Designing a nanobody against a mixed greasy and charged face of a DUF5988 family protein

The target is a DUF5988 family protein from an unclassified Streptomyces, and the chemical problem is that its binding site offers several surfaces at once. One part is the exposed edge of a strand, rich in greasy side chains but interrupted by a lysine. Beside it lies a helix that carries both acidic and basic groups, and around these run flexible loops with a phenylalanine, a histidine and an asparagine. A binder has to bury the greasy parts without stranding the charged ones. Every structure and every outcome described here comes from a prediction model; nothing has been tested at the bench.

Target sequence: MKPANVNTILRGGSMGSKPVDERLFHVKDPAEDVLKIFLGNRYEHYYPTVDVEELDGRALHIFDWSHNTYVAE

Starting nanobody sequence: QVQLVESGGGVVQTGDSLMLSCTVSGHTFGDYTVGWFRQTPRKQREFVAAIEWLDGSTIYGNSVKGRFTVSRDNAKNMVYLRMNSLKPEDTAVYFCAVLFAIGQDLSDEDVYNYWGQGTQVTVSS

Computed backbone of the complex, before any changes:
């Protein structure tokens, strides 16, 4: 089995304090796509930046936390 | 650490049914998708089916539509793949995978974050 083909890493928000392996994602278009993560009471939205981080010889696009949207109770 | 464990594989005959199970544990996300993929000796992975955890939305690959059903049991943290009317062409190693990002193309294996080790399904003539 090929390992996950990650090309992005999340920075900021609650995801930024998680272990690195939980912050790795793949997006189809790292310049345009947005990542949305559901954390029970909210969606955290991560937007692409021009920044890159190297991990294990891979260049990962950094996506920054932008804002949250909350689920009504 | 996120873990996925498949079970339920085996050897069956053409026309039989089989149900695979996938247990997802060790995560803190409030919603996720479980996808099923299969791989033959040619090493070409094929999308089989996927289910979004919270709303139960499902999609199916064309080769299995109408024969396979994906479902979930929230209380047991289990996802099932029921395979009916099995054919020799369904012989493969079946993998479950989990995707934590929302709004992704669920048939794209590249977006899935973690994968199980696989379970063999063999369908005899």
């Amino acid at each position: 089995m090929k390992p996950a083909n990650v090309n992005t890493i999340l920075r900021g928000g609650s995801m930024g304090s998680k272990p690195v392996d939980e912050r790795l994602f793949h997006v189809k278009d790292p310049a345009e796509d947005v990542l949305k993560i559901f954390l029970g009471n909210r969606y955290e939205h991560y937007y692409p930046t021009v920044d890159v981080e190297e991990l294990d010889g891979r260049a990962l696009h950094i996506f920054d936390w932008s804002h949250n949207t909350y689920v009504a109770e | 650490q996120v873990q996925l464990v498949e079970s339920g594989g085996g050897v069956v005959q053409t026309g039989d049914s089989l149900m695979l199970s996938c247990t997802v544990s060790g995560h803190t996300f409030g919603d996720y998708t479980v996808g099923w993929f299969r791989q033959t000796p040619r090493k070409q992975r094929e999308f089989v089916a996927a289910i979004e955890w919270l709303d139960g939305s499902t999609i199916y690959g064309n080769s299995v539509k109408g024969r396979f059903t994906v479902s979930r049991d929230n209380a047991k943290n289990m996802v099932y793949l029921r395979m009916n009317s099995l054919k020799p062409e369904d012989t493969a190693v079946y993998f479950c995978a989990v995707l934590f990002a929302i709004g992704q193309d669920l048939s794209d294996e590249d977006v899935y974050n973690y994968w199980g080790q696989g379970t063999q399904v063999t369908v005899s003539s």

Residues are numbered sequentially along each chain, not by an antibody numbering scheme. The target's strand residues are L35 to L39 and Y43, its helix contributes M15, D21 and E22, and its loops contribute K18, L24, F25 and H26, along with residues near the N-terminus such as M1 and N5. In the starting model, the nanobody's CDR1 lies over the strand and K18, with F29 packing on M15, I37 and L39. Its long CDR3 covers the rest: I102 pairs backbone to backbone with K36, A101 and N113 sit against F25, D110 lies by N5 and H26, and Y114 reaches the backbone of D21. CDR2 adds L54, which packs on F38.

The first round makes the CDR1 mutation F29H, which is predicted to impair binding, so the parent sequence stays as it is. In the parent, F29 packs on the target's M15, I37 and L39. H29 keeps L39 and picks up K18, but loses M15 and I37, and the neighboring G30 no longer forms its backbone hydrogen bond with F38. A likely reason is that histidine is smaller and more polar than phenylalanine, and so a poorer match for a greasy patch.

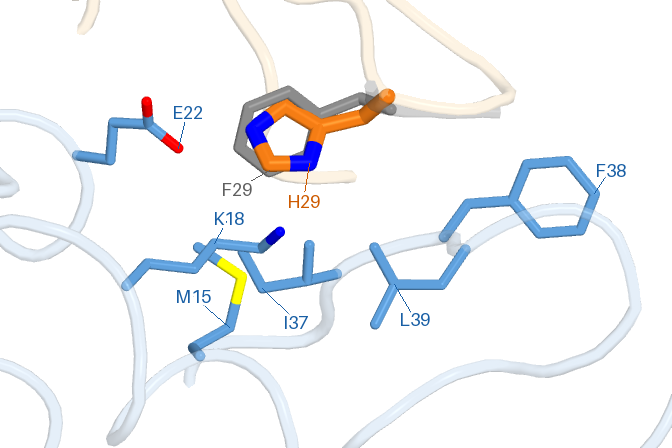
Close-up of F29H, with the old side chain in gray, the new one in orange and the target's M15, K18, E22, I37, F38 and L39 in blue. Dashes in these pictures mark polar contacts in a single prediction; the text goes by what most predictions agree on, which may be fewer bonds.

Next come two CDR1 mutations together, T28G and G30I, and the pair is predicted to bind worse than the parent sequence. Before the change, the binder's T28 hydrogen-bonds to the target's K18, and G30 pairs backbone to backbone with F38. Afterward the model does not place either residue with confidence. Glycine has no side chain with which to hold K18, which may account for part of the loss, but the two changes are not separated here, so neither can be blamed alone.

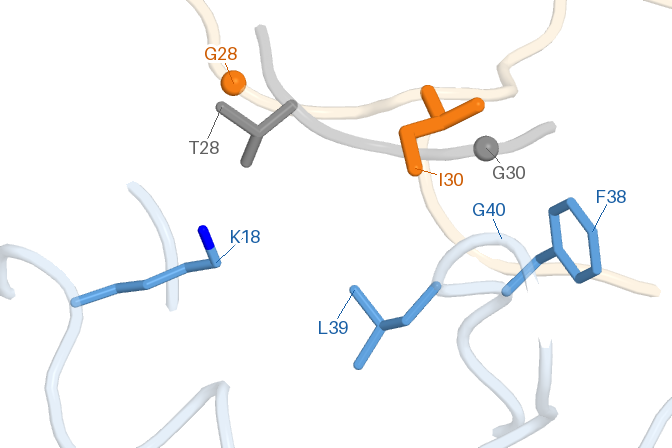
Close-up of T28G and G30I, with the target's K18, F38, L39 and G40.

The following round moves to CDR3 with D110R and V111L, and binding is predicted to be far worse. D110 of the parent packs on the target's N5 and H26, while V111 makes only slight contact with H26. Neither replacement settles into a reliable position. D110R swaps a short acidic side chain for a long basic one, a large change in both size and charge, and that may be what this loop region fails to accommodate. The share owed to V111L cannot be told from this pair.

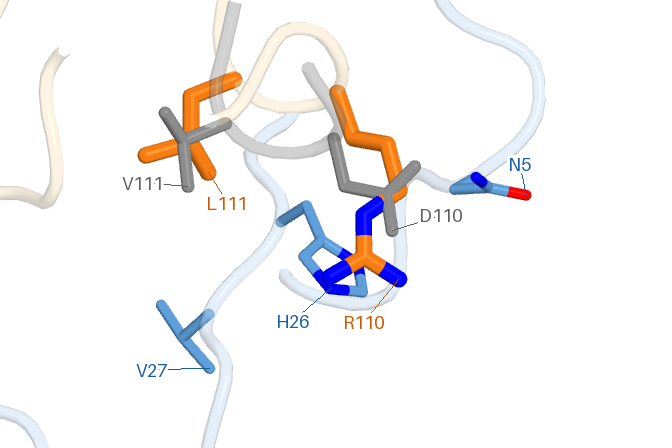
Close-up of D110R and V111L, with the target's N5, H26 and V27.

D110 changes again in the next round, this time as D110Y together with N113P, and the pair is predicted to impair binding greatly. N113 matters to the parent model in two ways: its side chain hydrogen-bonds to the backbone of the target's L24, and it packs on F25. With both mutations in place, neither Y110 nor P113 has a trustworthy position. Proline has no side-chain amide to replace the bond to L24, which plausibly contributes, although the bulky tyrosine arrives at the same time and its effect is not isolated.

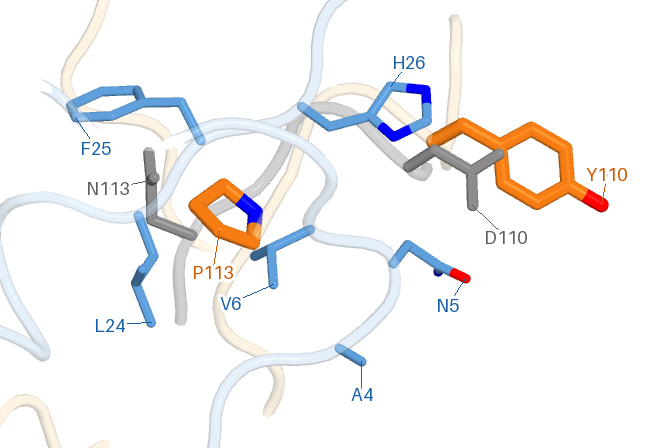
Close-up of D110Y and N113P, with the target's A4, N5, V6, L24, F25 and H26.

Back in CDR1, the mutation F29L is predicted to bind worse, and the parent sequence is kept. L29 still packs on the target's M15 and L39 but gives up I37. Leucine is greasy, so polarity is not the issue here as it might be with histidine. The simpler inference is that leucine lacks the broad aromatic ring of phenylalanine and covers less of this patch.

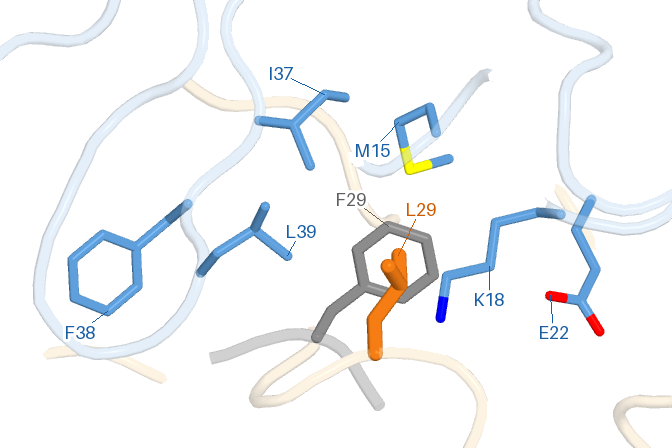
Close-up of F29L, with the target's M15, K18, E22, I37, F38 and L39.

Two CDR3 mutations, I102F and Y114F, are made together in the next round. The pair is predicted to improve binding, and both become part of the parent sequence. At position 102, the backbone pairing with the target's K36 is preserved, as is the packing on K36 and F38, and the new phenylalanine also reaches Y43. At position 114, the side-chain hydrogen bond to the backbone of D21 disappears and is replaced by packing on D21. The binder's F29 also gains contact with K18 and E22. The larger aromatic surface at 102 is a reasonable explanation, but the two mutations are not tested apart, so the gain belongs to the pair.

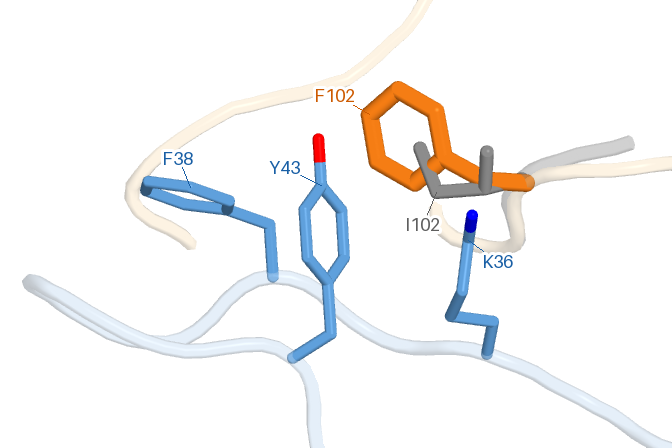
Close-up of I102F, with the target's K36, F38 and Y43.

In the updated parent sequence, V111G is tried alone and is predicted to impair binding. The direct contacts say little about why, since both V111 and G111 only graze the target's H26. Elsewhere, the binder's D105 gains a salt bridge with the target's K28, while F29 loses its packing on K18 and E22. Glycine is the most flexible residue, so it may loosen the CDR3 loop and disturb its surroundings, but that is a guess that the contacts cannot confirm.

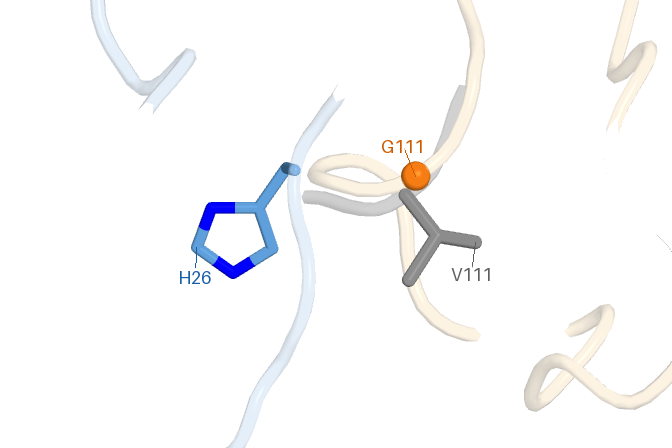
Close-up of V111G, with the target's H26.

F100L, also in CDR3, is predicted to bind better and joins the parent sequence. Both F100 and L100 pack on the target's F25, so the local contact is unchanged in kind. Around it, the binder's F114 gains E22, while F29 loses E22, L54 loses F38, and Q104 loses a side-chain hydrogen bond to the backbone of H26. On this tally the contacts do not explain the improvement. One possibility is that the smaller leucine fits more easily against F25.

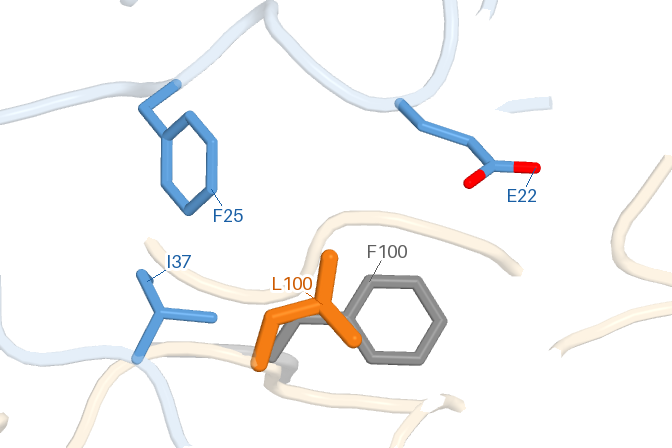
Close-up of F100L, with the target's E22, F25 and I37.

The next round combines A101V with F114Y, which returns position 114 to its starting tyrosine. Together they are predicted to bind far worse. V101 actually touches more of the target than A101 does, adding L35 and I37 to F25. Meanwhile Y114 is left with only a light touch on E22, where F114 packs on both D21 and E22. The binder's N113 also loses its hydrogen bond to the backbone of L24, and F29 loses K18. The added bulk at 101 may push the loop out of place, but this pair alone cannot say which mutation does the harm.

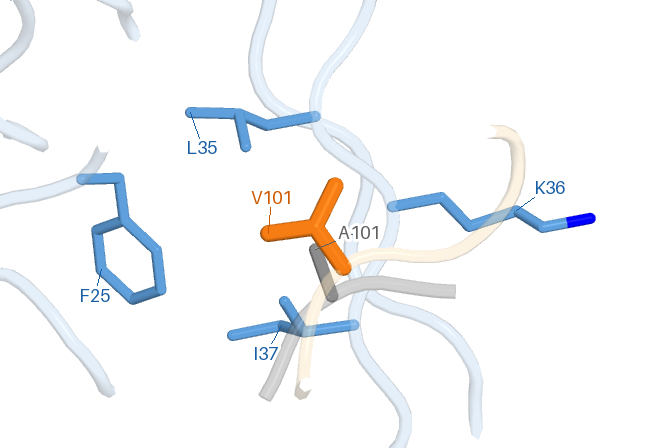
Close-up of A101V, made together with F114Y, with the target's F25, L35, K36 and I37.

A101V is then made by itself, and it too is predicted to impair binding greatly. That shows the valine is enough to cause a large loss without any change at 114. The picture matches the previous round: V101 packs on the target's F25, L35 and I37, yet N113 again loses its bond to the backbone of L24, and F114 no longer packs on D21. More contact at one position does not make up for what is lost around it. The likely cause is size, with valine too bulky for a spot that suits alanine.

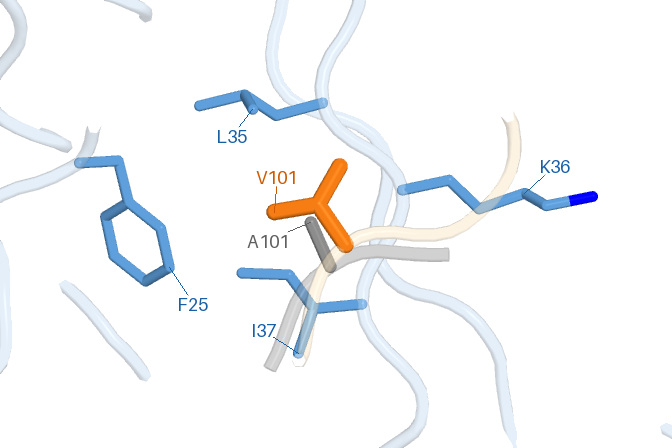
Close-up of A101V on its own, with the target's F25, L35, K36 and I37.

The CDR1 mutation T28P is predicted to bind worse than the parent sequence. T28 hydrogen-bonds to the target's K18, whereas P28 makes only marginal contact with it. Proline's side chain has no hydroxyl and cannot form that bond, which is a sufficient reason for some loss. F114, in CDR3, also drops its packing on D21, a change that the mutation itself does not obviously explain.

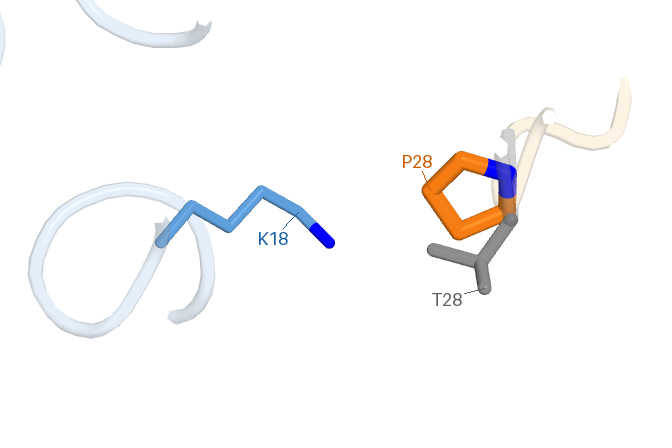
Close-up of T28P, with the target's K18.

At position 100, the leucine now in the parent sequence is changed to its isomer in L100I. Binding is predicted to be about the same, and the parent keeps its leucine. Both side chains pack on the target's F25. They have the same size and the same greasy character, so a similar result is unsurprising.

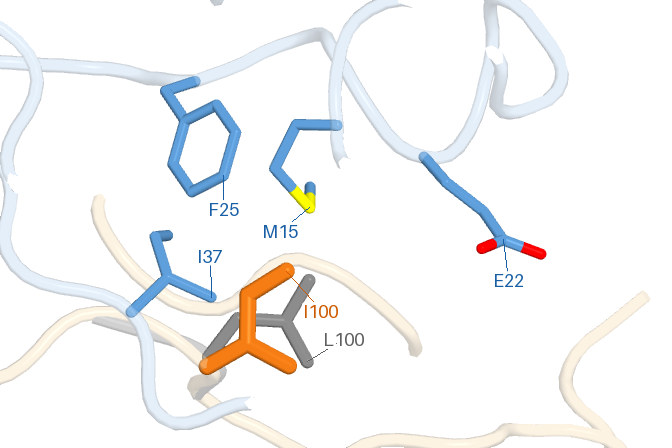
Close-up of L100I, with the target's M15, E22, F25 and I37.

A101D places an acid where the parent has a small, nonpolar alanine, and binding is predicted to become far worse. A101 packs on the target's F25, but the model gives D101 no dependable position. A negative charge is costly to bury beside an aromatic ring, and aspartate is also larger than alanine; either could be responsible.

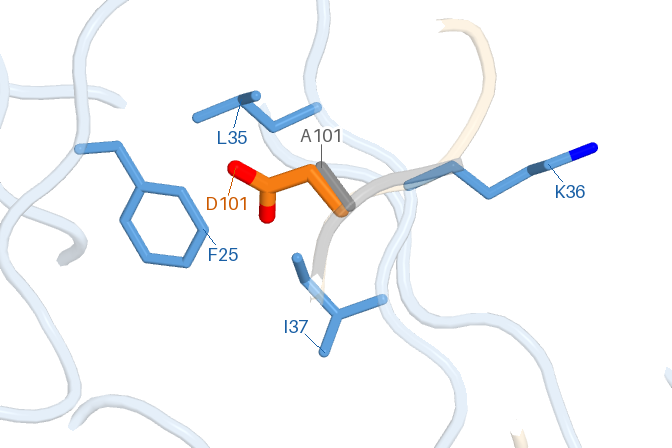
Close-up of A101D, laid onto the earlier design's pose, with the target's F25, L35, K36 and I37.

With F102N, the mutation falls on one of the phenylalanines gained earlier, and it is predicted to impair binding. N102 keeps the backbone pairing with the target's K36 and still packs on K36 and Y43, but it loses F38. Because the backbone bond survives, the side chain is the probable source of the loss: asparagine is smaller and more polar, and so a weaker partner for F38.

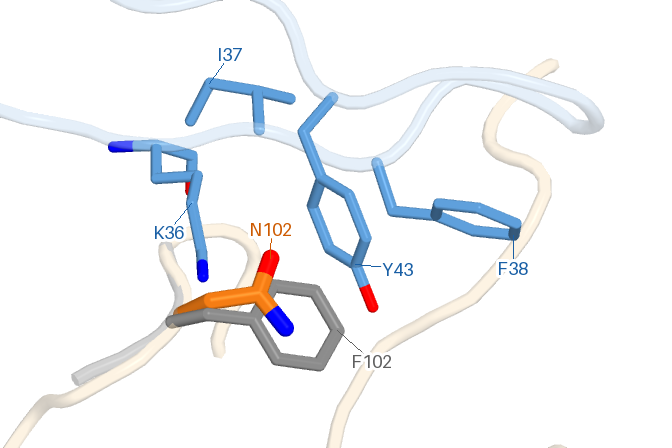
Close-up of F102N, with the target's K36, I37, F38 and Y43.

F114I changes the other of those phenylalanines, and binding is again predicted to be worse. F114 packs on the target's D21 and E22, while I114 holds no lasting contact with the target at all. The binder's F29 also loses K18, and N113 loses its bond to the backbone of L24. Isoleucine is greasy but has no flat aromatic ring, and it probably reaches less of the helix.

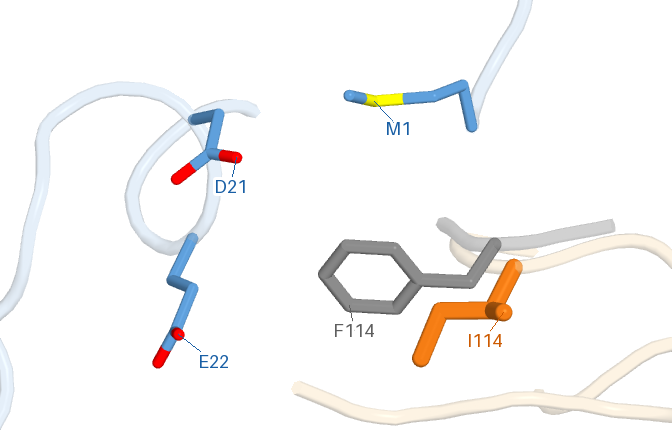
Close-up of F114I, with the target's M1, D21 and E22.

Position 29 returns with F29Y, which is predicted to improve binding and is carried into the parent sequence. Y29 keeps all the packing that F29 has on the target's M15, K18, I37 and L39, and it adds both packing on E22 and a hydrogen bond to it. Tyrosine retains the aromatic ring and brings a hydroxyl, so it can plausibly serve the greasy patch and the neighboring acid together.

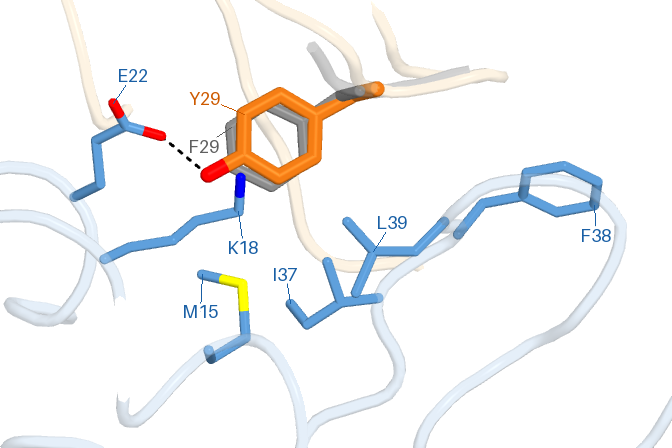
Close-up of F29Y, with the target's M15, K18, E22, I37, F38 and L39.

N113D is a small change in shape, an amide replaced by an acid, and it is predicted to bind far worse. N113 hydrogen-bonds through its side chain to the backbone of the target's L24 and packs on F25; D113 has no reliable position in the model. The added negative charge is the main chemical difference, so it is the likeliest reason for the loss.

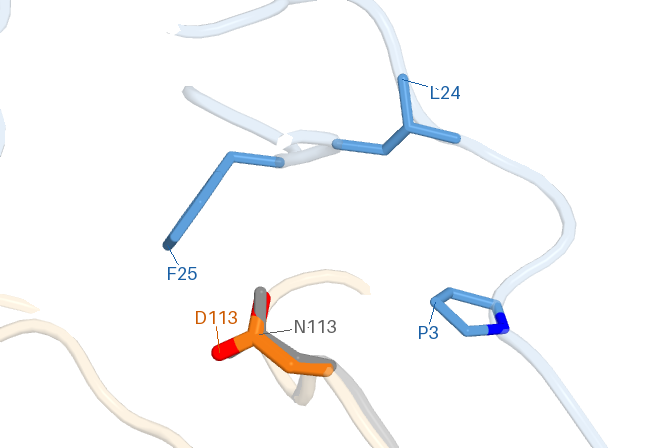
Close-up of N113D, laid onto the earlier design's pose, with the target's P3, L24 and F25.

The best design is therefore the parent sequence that entered this round, which carries F29Y, F100L, I102F and Y114F relative to the start.

Final nanobody sequence: QVQLVESGGGVVQTGDSLMLSCTVSGHTYGDYTVGWFRQTPRKQREFVAAIEWLDGSTIYGNSVKGRFTVSRDNAKNMVYLRMNSLKPEDTAVYFCAVLLAFGQDLSDEDVYNFWGQGTQVTVSS

It is predicted to bind far better than the starting design, and the model is confident of its interface. Besides the CDR contacts already described, the binder's framework residues R45, F95 and W115 pack on the target's M1, Q1 hydrogen-bonds to D21, and D110 now hydrogen-bonds to N5 as well as packing on it.

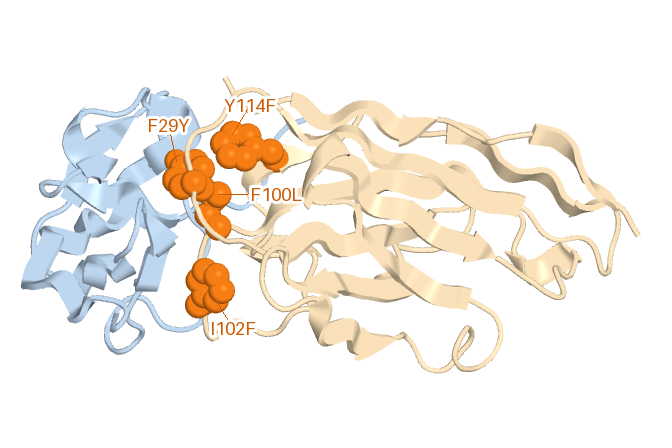
The whole final complex, with the target in pale blue, the binder in pale orange and the side chains that differ from the start as orange spheres.

Taken together, the predictions favor a binder that lays aromatic side chains over the strand and helix and keeps CDR3 small and neutral where it meets F25. At position 29, they favor a large aromatic that covers M15, I37 and L39, best of all tyrosine, which also bonds to E22; histidine and leucine both fall short. At 28, threonine is preferred for its bond to K18, and proline is disfavored; glycine there has been seen only alongside G30I, so the case against either of those is less certain.

In CDR3, position 101 has the strictest size limit: alanine is favored, while valine and aspartate are both predicted to be very costly. Position 100 accepts leucine or isoleucine against F25, with leucine predicted to be better than phenylalanine. Position 102 favors phenylalanine over asparagine, for its packing on F38. Its advantage over isoleucine is less sure, because that change came together with Y114F. Phenylalanine also looks better than isoleucine at 114, but its edge over tyrosine has never been tested alone.

Asparagine at 113 appears important for its bond to the backbone of L24, and aspartate there is best avoided; proline also did badly, though only in a pair. Keeping aspartate at 110, near N5 and H26, is the cautious choice, since arginine and tyrosine there both accompany large predicted losses, each with a second mutation present. Valine at 111 is preferred to glycine, even though it hardly meets the target. The broader lesson is to judge a mutation by what it does to its neighbors as well as by its own contacts: valine at 101 touches more of the target and is still predicted to bind far worse.